# A nanobody interface on a glutaredoxin domain

The surface covered by the nanobody consisted of a partly hydrophobic helix and the loop that follows it, with acidic side chains at the margins. It belonged to a glutaredoxin domain-containing protein from the TACK group of archaea. All structures and binding effects described here were computed, and none was measured.

Target sequence: MVTKVKLYVSPQCPRCEVLKKALNEMGVKYDVLDISESDVMADLVMKDIFLTETPALELGNRFFYAEDLFNGDKLLIDKLREILKSKEEG

Starting nanobody: EVQLVESGGGLVQPGGSLTLSCAASGFTIRDYLMAWYRQAPGKKRELVAFIMPDGSPRYMDSVKGRFTISRDNAKNSVYLQMNSLRAEDTAVYYCAALNLRYREKSWGQGTLVTVSS

The two are predicted to dock like this:
Amino acid sequence: MVTKVKLYVSPQCPRCEVLKKALNEMGVKYDVLDISESDVMADLVMKDIFLTETPALELGNRFFYAEDLFNGDKLLIDKLREILKSKEEG
Amino acid sequence: EVQLVESGGGLVQPGGSLTLSCAASGFTIRDYLMAWYRQAPGKKRELVAFIMPDGSPRYMDSVKGRFTISRDNAKNSVYLQMNSLRAEDTAVYYCAALNLRYREKSWGQGTLVTVSS
Repeated sequence: MVTKVKLYVSPQCPRCEVLKKALNEMGVKYDVLDISESDVMADLVMKDIFLTETPALELGNRFFYAEDLFNGDKLLIDKLREILKSKEEG
Repeated sequence: EVQLVESGGGLVQPGGSLTLSCAASGFTIRDYLMAWYRQAPGKKRELVAFIMPDGSPRYMDSVKGRFTISRDNAKNSVYLQMNSLRAEDTAVYYCAALNLRYREKSWGQGTLVTVSS
């Protein structure tokens, strides 16, 4: 099973909860990182990632912003499945 | 017009100190994350330190305890106090304003710091 999925969240984030539920239903293991924590934000800045909206997903060396995963408040479930499949490249 | 102008670079002996300054014009730094980067010959530009709008600083491990970043919103300026300088600190130092909303960095022209006997 491929690992190293990171889910970036913030307080009071309904879309973050939607994405968590989707990932849980798909059996995906992930770490939760809250961008309101200074160390989390600092690590992102150190990677040249400028994140002001949540949720976001980091899969290995790939990063997906909220606008990549949602249309408004609606999770793009087919795109999410496609993204998660590609992390299993051999 | 947005501009960042660095100053204070120069030649200094190992163990010495320098203060770098960055004056901003065309915008107010108050709400920006301000940062110092550096680029040594043949290397990629790397983050050194940044300071949040609320004044909270962060440092890369290589400079922690030796460098201090600060901001003065009234003077629209950012500073990097560099103490206990080492040869590996030799680089062009760049001030940056990080616009997190638009995922952009604005750069200054850089100031050269050379640490050499």

Residues are numbered sequentially along each chain, not by an antibody scheme. Each design was made from the best one so far, called the template.

In the starting model, the binder's framework residues L47 and M60 lay against M46 of the target helix. In CDR2, binder F50 met target A42 and V45, and binder R58 met target A42. The CDR3 residues L100, R103 and K105 gathered around the target's own F50, in the loop. Binder R103 also touched target Y65 and formed a salt bridge with target E67, while binder K105 paired with target D48.

## The binder's loops and the target helix

The first design, I29V+P57A+N99D, left predicted binding unchanged and was not retained. These positions, one in each CDR, had made no steady contact with the target, and the variant could not be placed reliably.

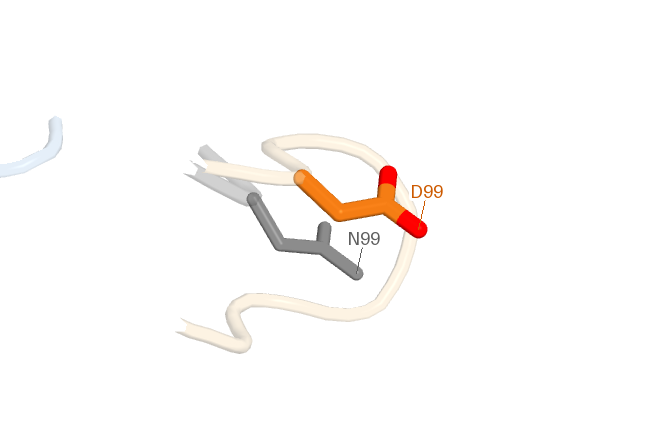
N99D is laid onto the template's pose, with no target residue near enough to draw; close-ups show old side chains in gray, new ones in orange and target residues in blue. The close-ups each come from a single predicted structure, whose polar contacts are dashed; a bond that most other predictions lack is treated as absent in the text.

P57I+R101S+K105R was expected to be a stronger binder and became the template. Position 57 in CDR2 still lacked a steady contact, and position 101 in CDR3 gave up a glancing one with target T52. R105 lay against target F50 as the lysine had, but without its salt bridge in this model. Binder M60 left target M46, and binder L100 and R103 left target F50. These losses did not explain the gain, which could not be assigned to any one mutation.

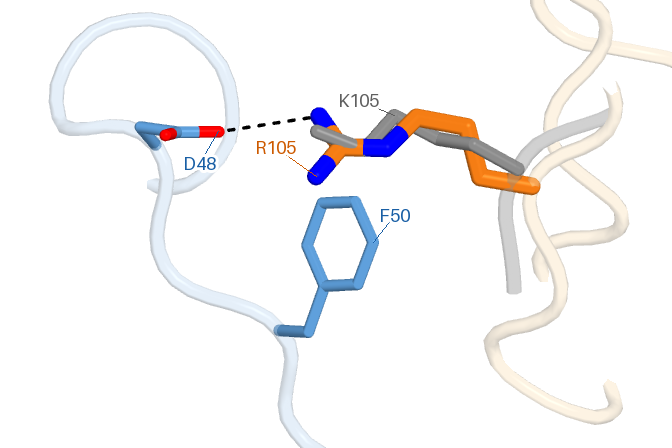
K105R is shown beside target D48 and F50, with the old binder laid onto the new pose.

R58Y, in CDR2, improved predicted binding and was carried forward. In the template, the arginine had paired with target D43 and rested on M46, whereas tyrosine covered target A42 and M46. The binder shifted: its F50 moved from target V45 and M46 to M41, its L98 reached target V45, and its I57 formed a backbone hydrogen bond with target S38. An aromatic ring probably suited this nonpolar helix face better than a flexible, charged chain.

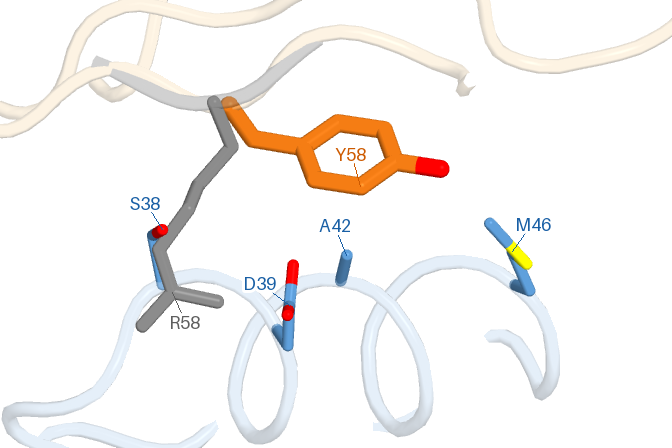
R58Y is shown with target S38, D39, A42 and M46, with the old binder laid onto the new pose.

With I57M+L100H+R103S, predicted binding was greatly reduced. In the template, I57 bonded to target S38, L100 and R103 were back against target F50, and R103 also engaged target Y65 and E67. The variant had no dependable pose. Serine could not have kept the salt bridge, and histidine is more polar than leucine, but the individual effects were not separable.

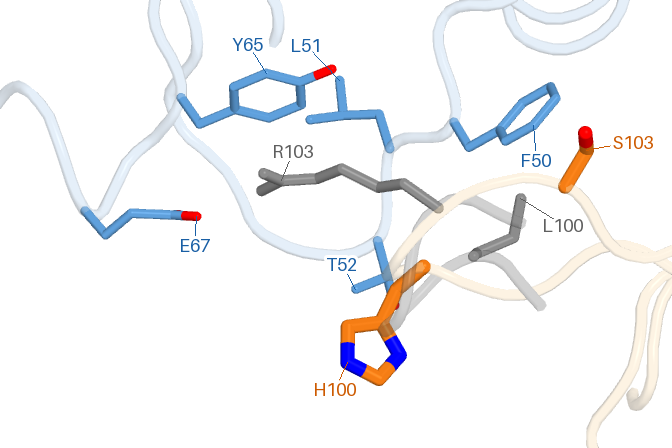
L100H and R103S are laid onto the template's pose near target F50, L51, T52, Y65 and E67.

L98I, at the base of CDR3, gave a design expected to be a stronger binder, and it became the template. Leucine had touched target V45 and F50, while isoleucine touched only the latter. Branching nearer the backbone may have steadied CDR3, although the contacts offered no explanation.

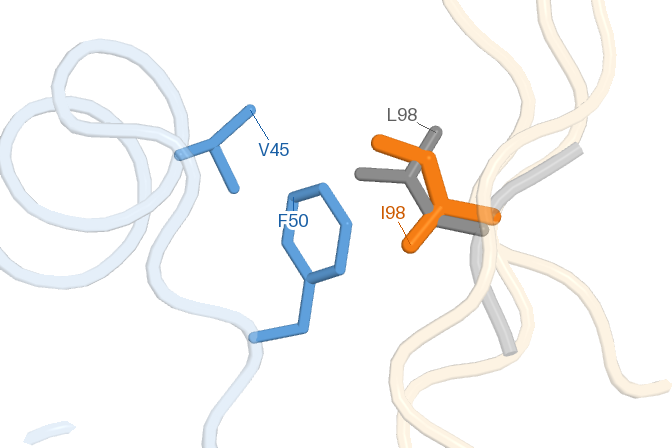
L98I is shown beside target V45 and F50.

Y58N sharply reduced predicted binding. Asparagine touched target S38 and A42 but no longer reached M46, and binder I57 lost its hydrogen bond. Binder F50 gained contact with target V45, and binder R103 bonded to the backbone of target F50, but these did not compensate. The small amide was apparently a poor substitute for the ring's broad surface.

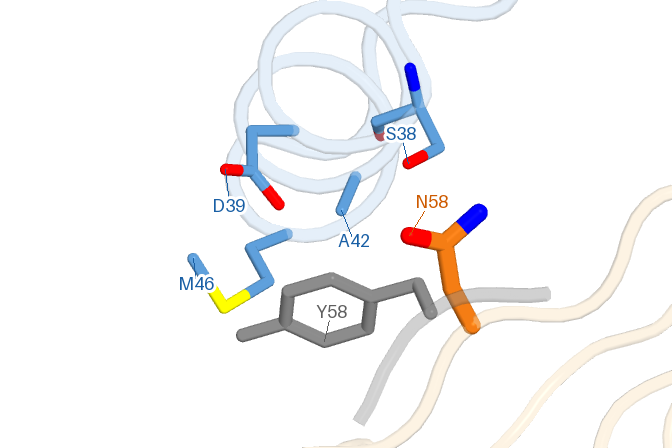
Y58N is shown with target S38, D39, A42 and M46.

Predicted binding was improved by I29V+S56G, and both mutations entered the template. Position 29 in CDR1 made no lasting contact before or after, while G56 in CDR2 grazed target S38, which serine had not steadily touched. Glycine may have eased the backbone beside binder I57, but neither mutation was tested alone.

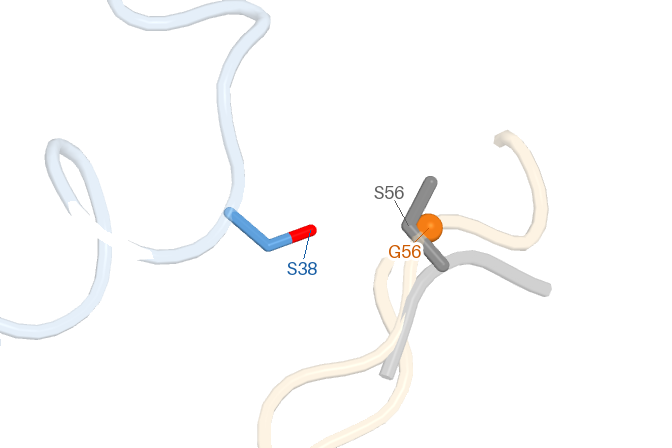
S56G is shown beside target S38.

Y58N, repeated on this template, was again expected to be a much weaker binder. Asparagine now touched only target S38, giving up both A42 and M46, and the hydrogen bond from binder I57 disappeared again. Binder L47 and L100 picked up target V45 and T52, respectively. The repetition suggested that tyrosine both covered the helix and positioned the neighbouring backbone.

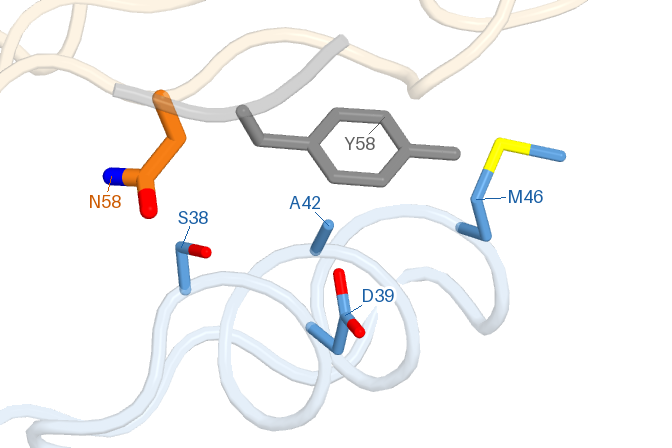
Y58N appears alongside target S38, D39, A42 and M46.

G56H+L100F greatly reduced predicted binding. Histidine only brushed target S36 and S38. Phenylalanine extended the leucine's contact with target F50 to M41, L51 and T52, and binder I98 reached target V45. The added contacts did not account for the loss, though either larger side chain could have strained the fit.

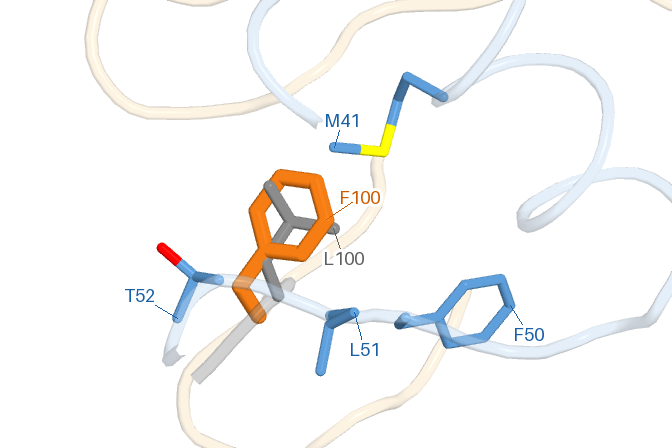
L100F is shown among target M41, F50, L51 and T52.

## CDR1 and the neighbouring loops

R30S left predicted binding essentially unchanged, so the template stood. Neither side chain at this CDR1 position engaged the target, which probably made the positive charge dispensable.

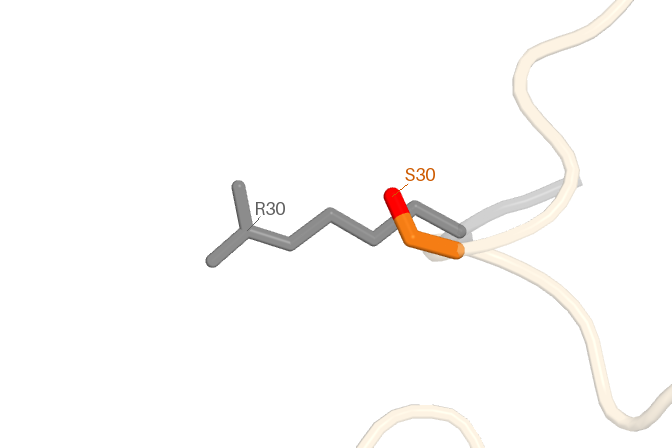
R30S is shown, with no target residue close enough to draw.

Predicted binding was also unchanged with R30S+D31T. Two adjacent, opposite charges in CDR1 became small polar groups, and neither position had a steady partner on the target in either form.

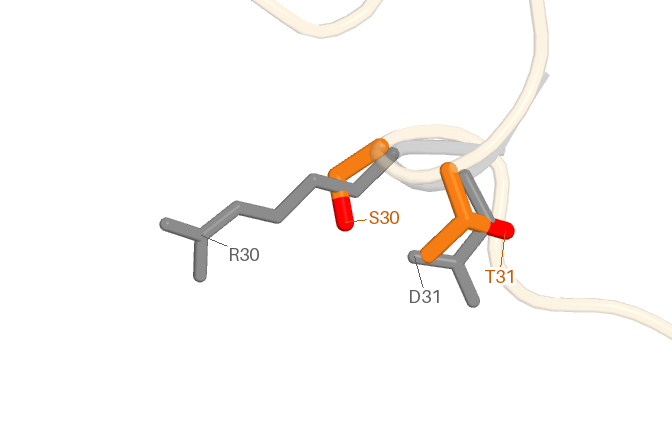
R30S and D31T are shown, with no target residue in drawing range.

D31T+N99D+Y102R was expected to bind about as well as the template and was not kept. None of these residues held a target contact before or after. Although positions 99 and 102 adjoined interface residues in CDR3, they seemed to tolerate charged side chains.

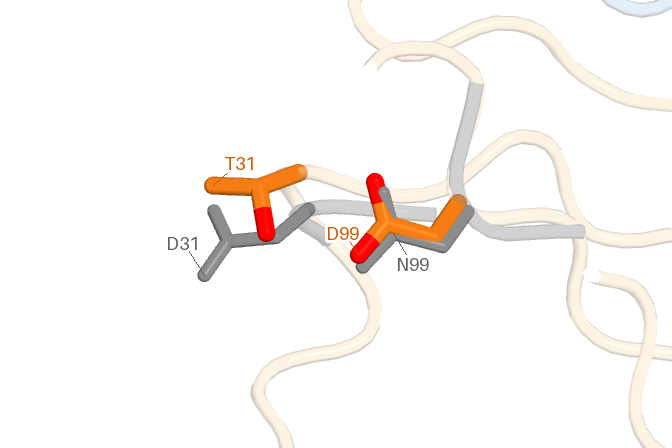
D31T and N99D are shown, with no target residue near enough to include.

## CDR3, CDR2 and the target's helix and loop

F50N+R103Y+R105N was expected to be a far weaker binder. In the template, binder F50 covered target M41 and A42, and both arginines lay against target F50, with R103 bridged to target E67 and R105 by now to target D48. No reliable pose emerged for the variant. Removing a hydrophobic ring and both charges probably weakened the helix and loop contacts together.

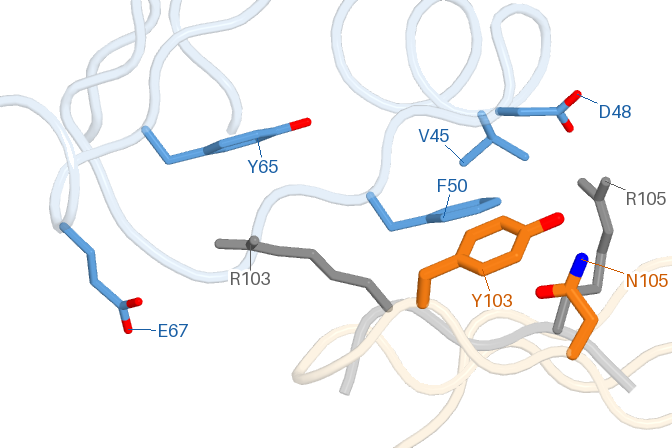
R103Y and R105N are shown with target V45, D48, F50, Y65 and E67.

D31T alone left predicted binding unchanged and was not retained. Neither aspartate nor threonine made steady contact from CDR1, in keeping with the earlier combinations.

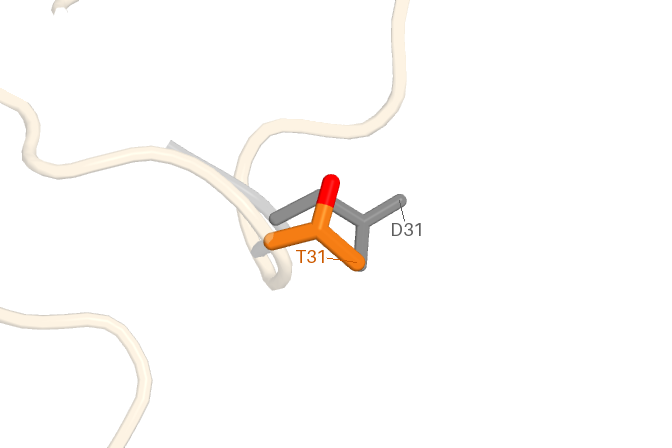
D31T is shown, with no target residue close enough to appear.

L100M reduced predicted binding. Leucine had rested only on target F50, whereas methionine also reached target M41 and T52. The wider contact did not explain the decline, but the longer, more flexible chain may have fitted less precisely.

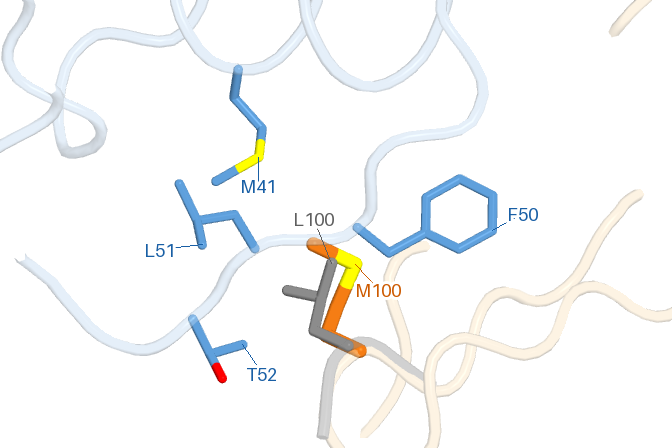
L100M is shown with target M41, F50, L51 and T52.

With R103L, predicted binding was strongly reduced. Arginine had lain against target F50 and Y65 while pairing with E67, but leucine settled against target I35, L51, T52 and E53 in a shifted pose. Binder L47 gained target V45, yet binder F50, I57 and Y58 lost target M41, S38 and M46, respectively. Arginine's long stem and charged tip therefore seemed to help orient the whole nanobody.

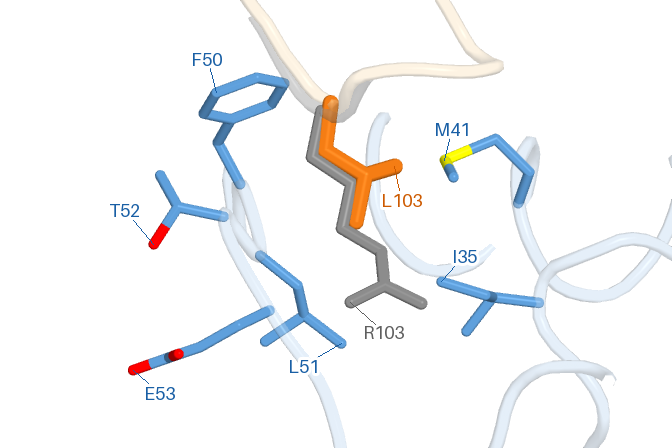
R103L is shown with target I35, M41, F50, L51, T52 and E53, with the old binder laid onto the new pose.

Y58I+L100F+R105V was expected to be a much weaker binder. I58 kept target M46 but lost A42, F100 left target F50 for I35, M41 and L44, and V105 kept target F50 without the bridge to D48. The binder moved, bringing its L33 onto target M41 and V45 and its R45 into a salt bridge with target D48. Its F50, I57 and R103 parted from target M41, S38 and F50, respectively. The extra hydrophobicity apparently could not replace the template's specific pairings, though no single mutation could be blamed.

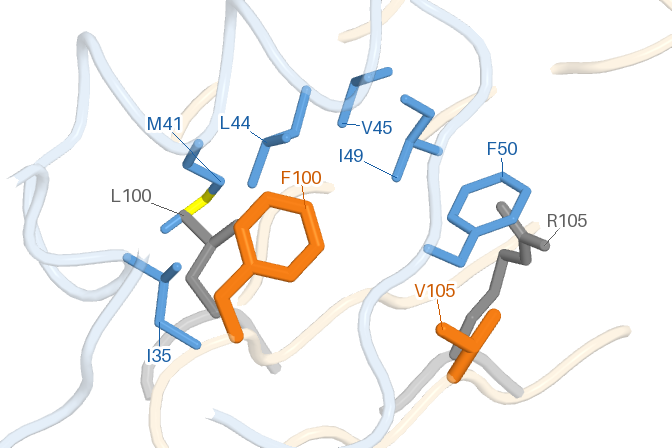
L100F and R105V are shown with target I35, M41, L44, V45, I49 and F50, with the old binder laid onto the new pose.

L100I greatly reduced predicted binding. Isoleucine kept the contact with target F50 and added target L51 and T52, so lost contacts were not the explanation. Because the two side chains are isomers, the result pointed to shape, with branching next to the backbone perhaps distorting this part of CDR3.

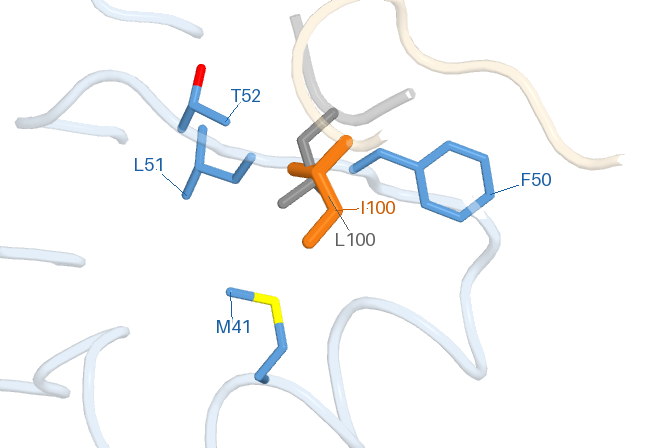
L100I is shown with target M41, F50, L51 and T52.

## The interface as a whole

The best design carried I29V+S56G+P57I+R58Y+L98I+R101S+K105R. Its interface was modelled with confidence, and it was expected to be a far stronger binder than the starting nanobody.

Final sequence: EVQLVESGGGLVQPGGSLTLSCAASGFTVRDYLMAWYRQAPGKKRELVAFIMPDGGIYYMDSVKGRFTISRDNAKNSVYLQMNSLRAEDTAVYYCAAINLSYRERSWGQGTLVTVSS

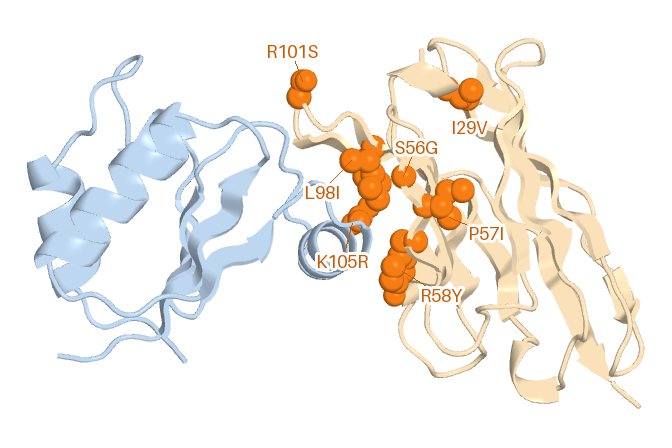
The final complex is shown with the target in pale blue, the binder in pale orange and the side chains that differ from the start as orange spheres.

On the target helix, the predictions favoured broad nonpolar cover. Binder Y58 lay over target A42 and M46, binder F50 and M52 met target M41, and binder L47 met target M46. The backbone of binder I57, next to a glycine, bonded to target S38. Around target F50, they favoured isoleucine at binder position 98, leucine at 100, and arginines at 103 and 105, which could lie against the ring while pairing with target E67 and D48.

The predictions disfavoured asparagine at binder position 58, loss of the arginine at 103, and every design that replaced L100, even when the replacement touched more of the target. Mutations at binder positions 30, 31, 99 and 102 made little difference. Overall, they favoured well-fitted hydrophobic side chains flanked by paired charges over a simple increase in bulk or contact.